The target is bleomycin hydrolase from Cyanophyceae.

Target sequence: MCEQKPVEVTKEAGDACFKKYPYLKESGEAGDSQVKIDKCYRDLGHYLRLINYCLVVGGTGPLDEWGIAGQREVYRSLNLPTGPYVAALEFTRDRGCAPRDMSAQALVEYKTYLDYVINSLS

Starting binder: MSVREQGIRIMLDLGAEEEPEAAASEEFRRAVRFLAERPDDEISMDEIKRKVELLLEIAPPRPGQ

A model of the two together, with the target as the first chain:
């Protein structure tokens, strides 16, 4: 079981994403490329926070209201591809690690909410 | 530890890392304490949802923003 802090889980997911899609880091434009990189890591943390709120309420409501409603339109209007976010979330789901010491039951629910976000962005 | 308690612990850790000023606020801490201190048979689902909504309003996660 992974015993990492949530921010470290987010960082590993983002690093795996950028290792898979290095062209996302290869912009010659100093501010734009780094801004998109920073937004990726920031958004992964925000999705993990929303998923944890889902664990607290026992449902997808937090994701529906704060993370999914209109999010594809927001990303489209900002010219931000969703593929990198999907890849990062898939990495998190597939490594079998979750923030802190989650029980087997909590892990099942955690992965279910990860799948929910992955499907909504795909 | 229940699924709710585990979510609360992770939520506290993320809040301290991503929104430290909001997570230090009395409003946020009071709502987290309310959720953490009541056993499942002493808190209704409506109360849980209201407190989570309050926490979200205090420190909103904003993917894509």
């Amino acid at each position: 079981m992974c015993e990492q802090k949530p921010v470290e889980v987010t960082k590993e997911a983002g690093d795996a994403c950028f290792k898979k899609y290095p062209y996302l880091k290869e912009s010659g434009e100093a501010g734009d490329s780094q801004v998109k990189i920073d937004k990726c890591y920031r958004d992964l943390g925000h999705y993990l926070r929303l998923i944890n709120y889902c664990l607290v309420v026992g449902g997808t409501g937090p994701l529906d209201e704060w993370g999914i409603a209109g999010q594809r339109e927001v990303y489209r209007s900002l010219n931000l591809p969703t593929g990198p976010y999907v890849a990062a979330l898939e990495f998190t789901r597939d490594r079998g690690c979750a923030p802190r010491d989650m029980s087997a039951q909590a892990l099942v629910e955690y992965k279910t909410y990860l799948d929910y976000v992955i499907n909504s962005l795909s | 530890m229940s699924v709710r308690e585990q979510g609360i612990r992770i939520m506290l850790d993320l809040g301290a890392e991503e929104e430290p000023e909001a997570a230090a606020s009395e409003e946020f801490r009071r709502a987290v304490r309310f959720l953490a201190e009541r056993p499942d048979d002493e808190i209704s689902m409506d109360e849980i949802k209201r407190k989570v909504e309050l926490l979200l309003e205090i420190a909103p996660p904003r993917p894509g923003q």

Every structure here, and every gain, loss or tie in binding, is computed rather than measured.

## Candidate 1

Q: Binder Glu18 touches target Gly45 and forms a salt bridge with Arg49. Would Glu18Asp help or hurt binding?

A: Hurt badly, by prediction. No reliable pose emerges, perhaps because the shorter aspartate reaches Arg49 poorly.

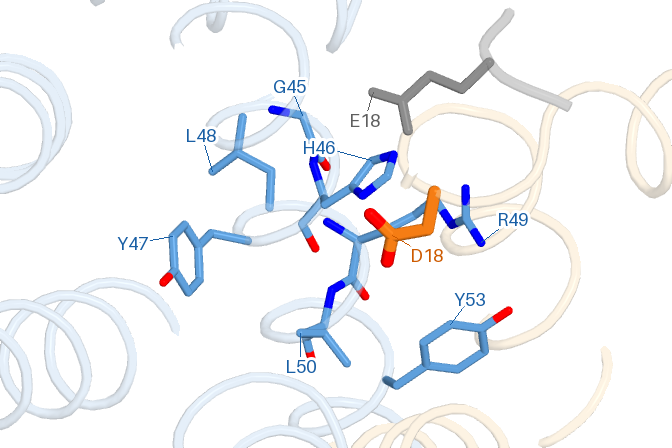
Glu18Asp overlaid on the earlier pose, with the old side chain gray, the new orange, and target residues including Gly45 and Arg49 blue. Each close-up shows one of several predicted models, with close polar atoms joined by dashes; the text goes by what most predictions agree on, which may be fewer bonds.

## Candidate 2

Q: Binder Phe28, in helix 3, only grazes target Tyr53. Could Phe28Ala weaken the interaction?

A: Yes, a large loss is predicted, with no dependable pose. So slight a contact cannot explain this; the ring may support the binder's fold.

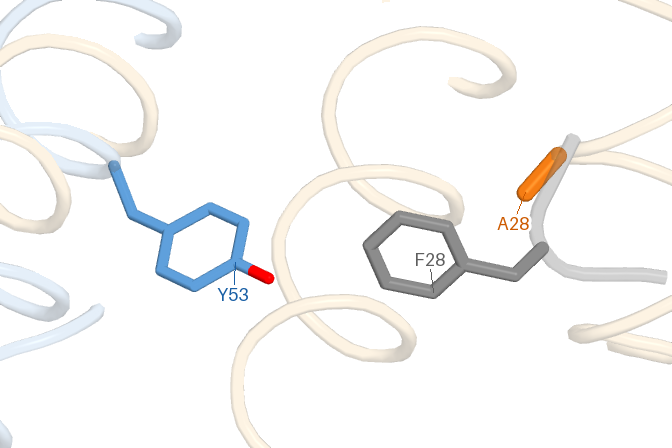
Phe28Ala overlaid on the earlier pose, near target Tyr53.

## Candidate 3

Q: Binder Ile8 brushes target Val56, while Val52 rests against target Tyr53, Val56 and Val57. Does Ile8Leu+Val52Ala hurt or help?

A: It hurts predicted binding greatly, leaving placement uncertain. Alanine may underfill this hydrophobic patch, though neither mutation is tested alone.

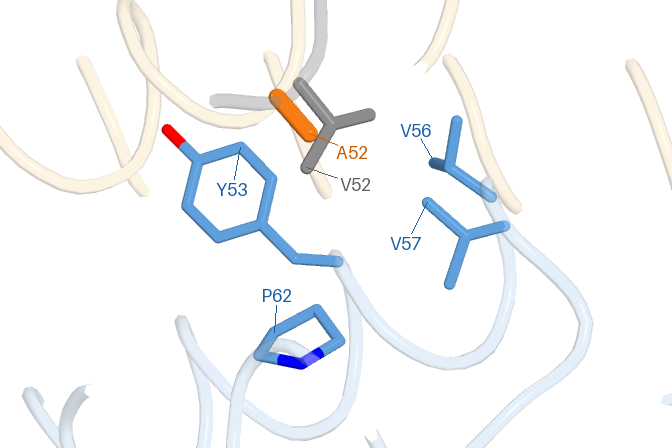
Val52Ala overlaid on the earlier pose, facing target Tyr53, Val56 and Val57.

## Candidate 4

Q: Binder Ile10 contacts target Pro6, Asn52 and Pro99, and Met11 contacts target Tyr53. Is Ile10Leu+Met11Ala worse than the running best?

A: No, it is predicted to bind better, and becomes the running best. Both positions keep their partners, and Leu10 adds a backbone hydrogen bond to Asn52. Binder Leu35 gains target Val56, while binder Gln6 loses target Met102. The smaller alanine may let helix 1 settle closer.

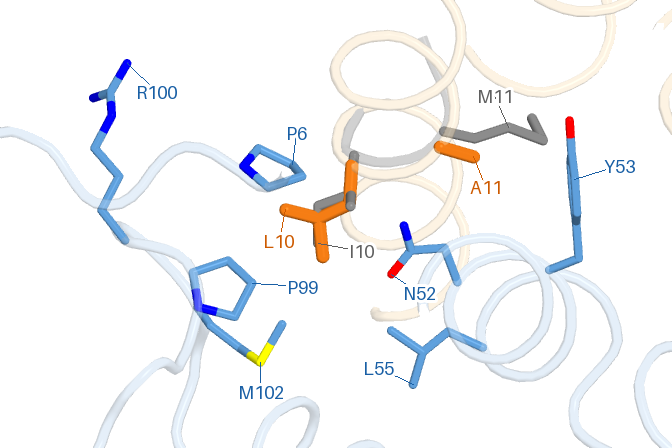
Ile10Leu+Met11Ala beside target Pro6, Asn52, Tyr53 and Pro99.

## Candidate 5

Q: Binder Gln6 hydrogen-bonds to target Ser103's backbone and side chain. True or false: Gln6Glu would outperform the running best?

A: False, it is expected to fall far short. No convincing pose forms, possibly because negative charge is unwelcome near target Asp101.

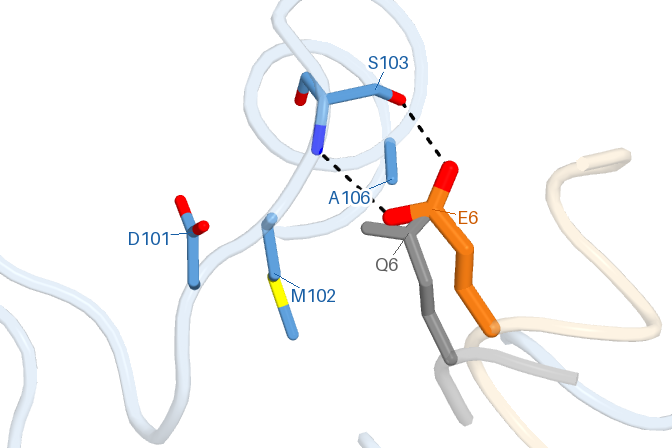
Gln6Glu beside target Asp101 and Ser103.

## Candidate 6

Q: Binder Val3 meets target Leu55, Gln105, Ala106 and Glu109, and Glu57 lies against target Trp66. Is Val3Ala+Glu57Asp likely to strengthen binding?

A: No, predicted binding is much weaker, with no settled pose. Shortening either side chain could cost packing.

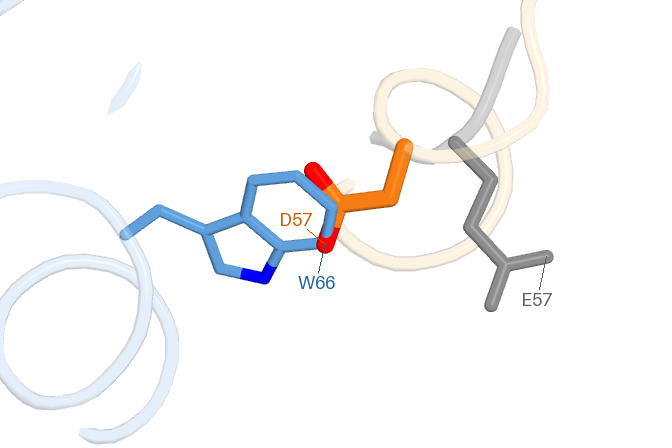
Glu57Asp overlaid on the earlier pose, near target Trp66.

## Candidate 7

Q: Binder Ile8 touches target Val56. Binder Pro63 contacts target Asp43, His46, Tyr47, Leu50 and Gly67, with a backbone hydrogen bond to Gln71. Would Ile8Leu+Pro63Phe help or hurt?

A: Help, by prediction, and both mutations carry forward. Phe63 keeps proline's partners, now packing against Gln71, while Leu8 only skims target Tyr53 and Val56. Binder Arg9 gains a salt bridge to target Asp101, and binder Glu18 a hydrogen bond to His46, though some other contacts disappear. The aromatic ring plausibly fills its pocket better, but its effect is not isolated.

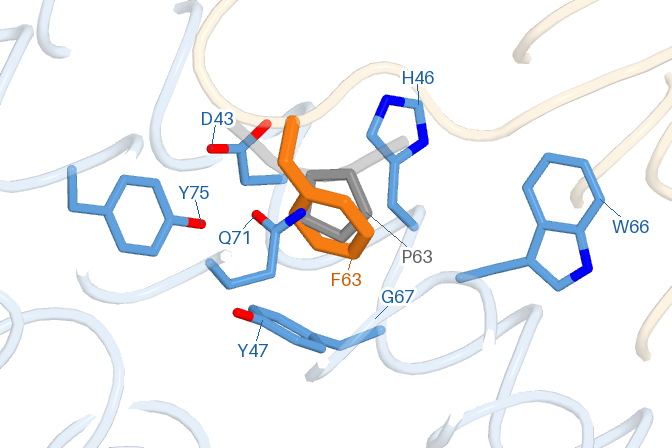
Pro63Phe among target Asp43, His46, Tyr47 and Gln71.

## Candidate 8

Q: Binder Ala11 sits against target Asn52 and Tyr53, and Pro61 against target His46, Leu50 and Trp66. Could Ala11Asn+Pro61Ile weaken the interaction?

A: Yes, severely in the prediction, which yields no trustworthy pose. Asparagine may crowd a tight spot, or losing proline may loosen the binder's tail.

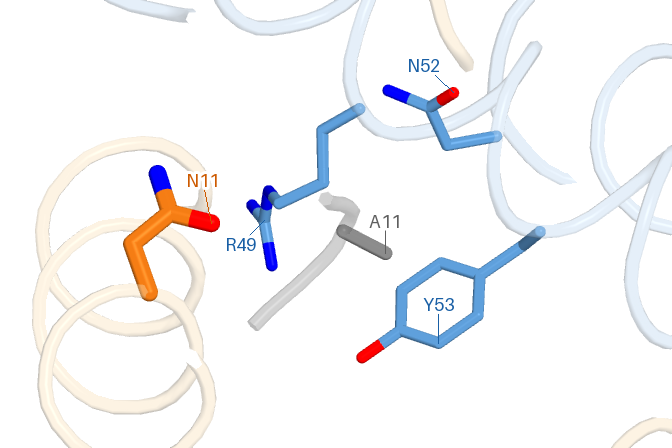
Ala11Asn overlaid on the earlier pose, near target Asn52 and Tyr53.

## Candidate 9

Q: Binder Leu12 grazes target Tyr53, and Lys49 leans on target Val57. Does Leu12Lys+Lys49Arg hurt or help?

A: Neither, as computed, so the running best stands. Lys12 makes no lasting contact and Arg49 keeps Val57, suggesting that either long side chain serves there.

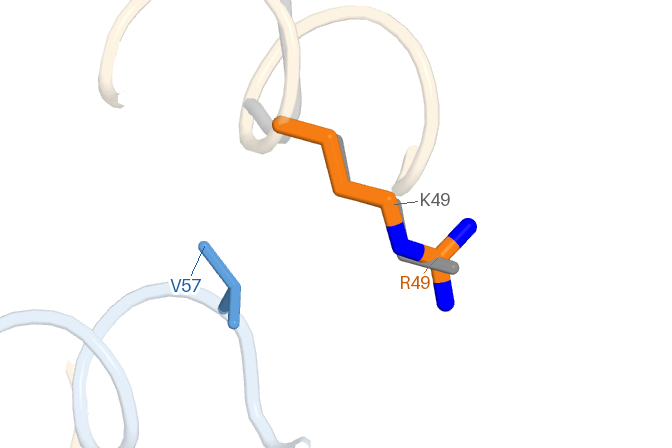
Lys49Arg beside target Val57.

## Candidate 10

Q: Binder Val3 touches target Leu55, Gln105 and Ala106, and Phe63 occupies the pocket around target Tyr47. Is Val3Trp+Phe63Asn worse than the running best?

A: Yes, predicted binding is far worse, and the pose is unresolved. Tryptophan may be too bulky, asparagine too small and polar, or both.

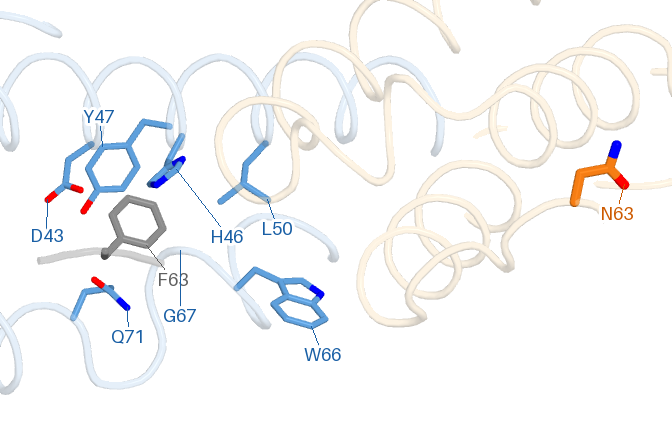
Phe63Asn overlaid on the earlier pose, among target His46, Tyr47 and Leu50.

## Candidate 11

Q: Binder Leu10 contacts target Pro6, Asn52 and Pro99, and Glu57 contacts target Trp66. True or false: Leu10Phe+Glu57Lys would outperform the running best?

A: False, a tie is predicted, and neither mutation is kept. Phe10 additionally reaches target Met102, and Lys57 retains Trp66, although binder Glu53 loses its packing there. Position 57 may depend little on charge.

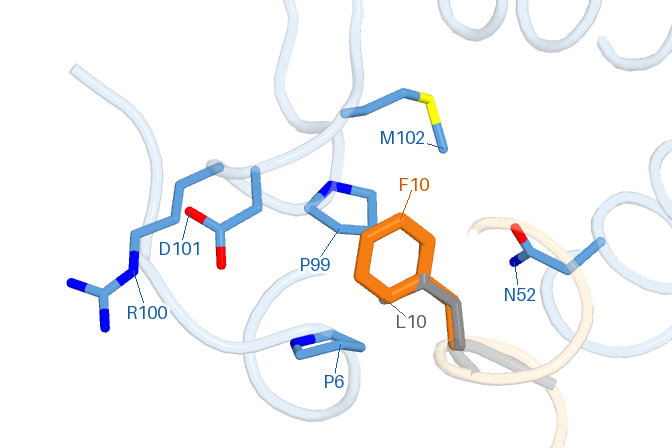
Leu10Phe near target Pro6, Asn52, Pro99 and Met102.

## Candidate 12

Q: Binder Arg4 rests on target Val56, and Asp13 on target Pro6. Is Arg4Phe+Asp13Trp likely to strengthen binding?

A: No, it is modelled as neutral, and the running best stays. Both contacts persist and Trp13 adds target Lys5. These positions may be too exposed to reward larger rings.

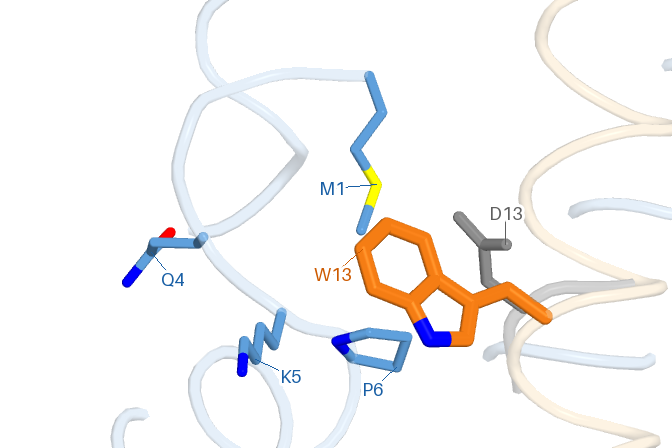
Asp13Trp beside target Lys5 and Pro6.

## Candidate 13

Q: Binder Leu10 still lies against target Pro6, Asn52 and Pro99. Would Leu10Ile, restoring the starting residue, help or hurt?

A: Help, by prediction, giving a new running best. Ile10 has the same partners, and binder Gln65 gains a backbone hydrogen bond to target Lys39. Isoleucine's branching may fit better, which suggests that Met11Ala drove candidate 4's gain.

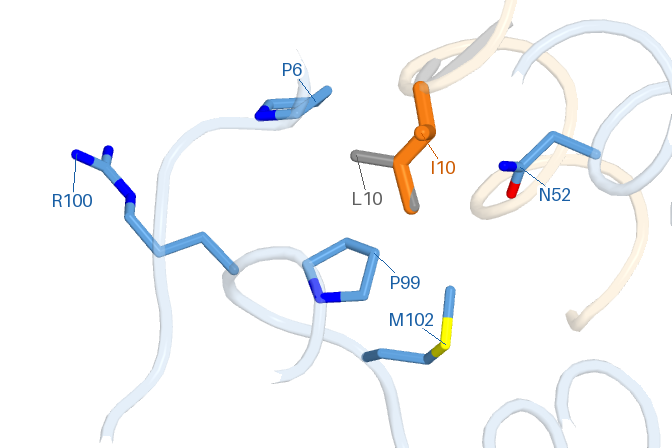
Leu10Ile among target Pro6, Asn52 and Pro99.

## Candidate 14

Q: Binder Leu14 nestles against target Pro6, Leu48 and Arg49, and Glu57 against target Trp66. Could Leu14Lys+Glu57Lys weaken the interaction?

A: Yes, a large loss is predicted. Lys14 hydrogen-bonds to target Thr10 but leaves Leu48, the binder shifts, and its Glu18 stops packing against Arg49. Lys57 keeps Trp66 and was tolerated in candidate 11, so charge in Leu14's hydrophobic site is the likelier cause.

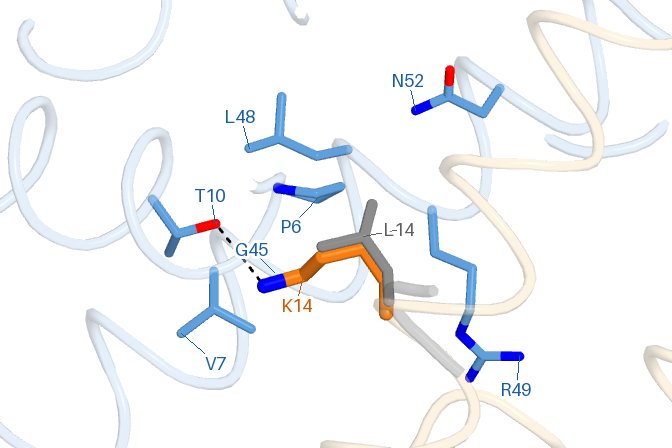
Leu14Lys near target Pro6, Thr10, Leu48 and Arg49.

## Candidate 15

Q: Binder Arg9 lightly touches target Arg100 and Asp101, and Ala11 sits on target Tyr53. Does Arg9Lys+Ala11Phe hurt or help?

A: It hurts predicted binding. Lys9 has no stable partner. Phe11 keeps Tyr53 and reaches target Arg49, which loses its salt bridge to binder Glu18. The ring may disrupt that pairing, outweighing contacts gained elsewhere.

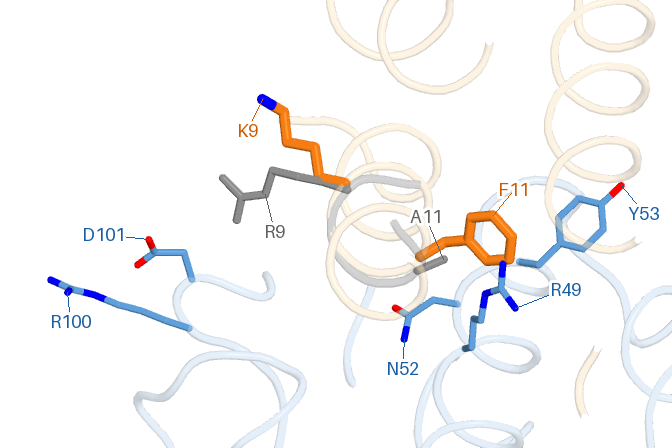
Arg9Lys+Ala11Phe near target Arg49, Tyr53, Arg100 and Asp101.

## Candidate 16

Q: Binder Gln6 hydrogen-bonds to target Ser103. Binder Glu53 touches and hydrogen-bonds to target Trp66, near the target's like-charged Glu65. True or false: Gln6Glu+Glu53Arg would outperform the running best?

A: False, it is expected to underperform. Glu6 retains the Ser103 bonds, while Arg53 trades Trp66 for a salt bridge with Glu65. Given candidate 5, Glu6's charge is suspect, though losing Trp66 may also matter.

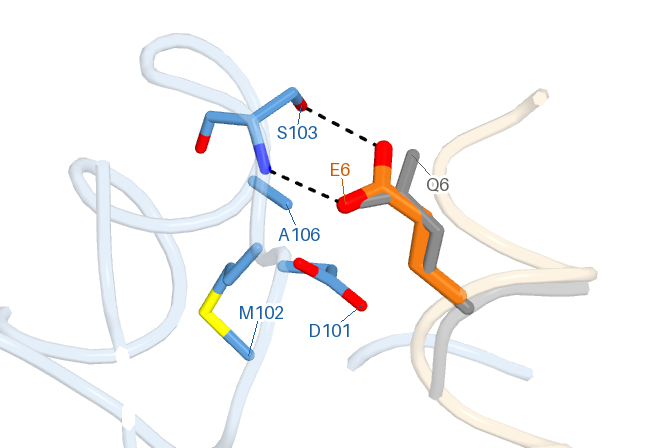
Gln6Glu near target Asp101, Met102 and Ser103.

## Candidate 17

Q: Binder Val3 contacts target Leu55, Gln105 and Ala106, and Ala11 contacts target Tyr53. Is Val3Ile+Ala11Tyr likely to strengthen binding?

A: No, predicted binding is much weaker. Both positions keep their partners and Tyr11 adds target Arg49. However, binder Ile48 loses target Val56 and Val57, and binder Val52 also loses Val56. The bulky tyrosine may lever helix 4 away.

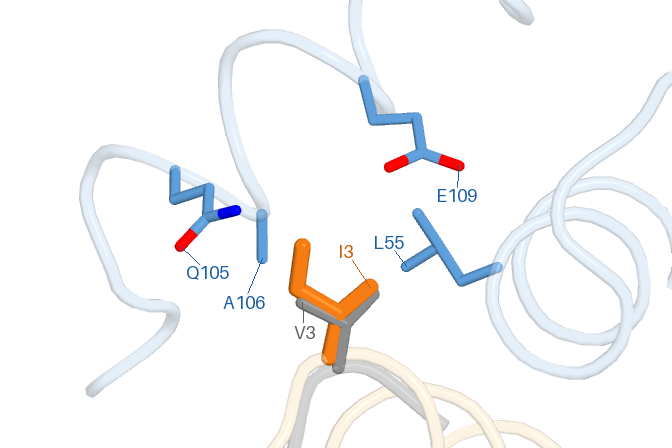
Val3Ile beside target Leu55, Gln105 and Ala106.

## What the predictions favor

Candidate 13 is the best overall. It carries Ile8Leu+Met11Ala+Pro63Phe and is predicted to bind far better than the start, with a confidently modelled interface.

Final binder: MSVREQGLRIALDLGAEEEPEAAASEEFRRAVRFLAERPDDEISMDEIKRKVELLLEIAPPRFGQ

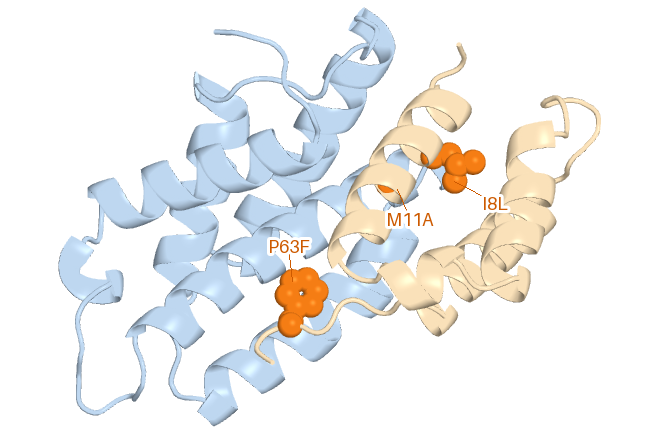
The final complex, with the target pale blue, the binder pale orange and side chains that differ from the start as orange spheres.

On the binder's first helix, the predictions favor compact Val3, neutral Gln6 beside target Ser103, and hydrophobic Ile10 and Leu14 around target Pro6. They also favor small Ala11 against target Tyr53, and Glu18, long enough to pair with target Arg49.

On helix 4, they favor hydrophobic Ile48, Val52, Leu55 and Leu56 covering the target's Tyr53, Val56 and Val57. In the binder's tail, they favor rigid Pro61 and aromatic Phe63 around target His46 and Leu50. Binder positions 4, 12, 13, 49 and 57 appear more permissive.

The clearest binder changes to avoid are shortening Glu18, making position 6 acidic and removing Phe28's ring. Paired mutations argue, less certainly, against bulk at 11, charge at 14 and smaller side chains at 52 or 63. Extra contacts alone do not ensure better predicted binding.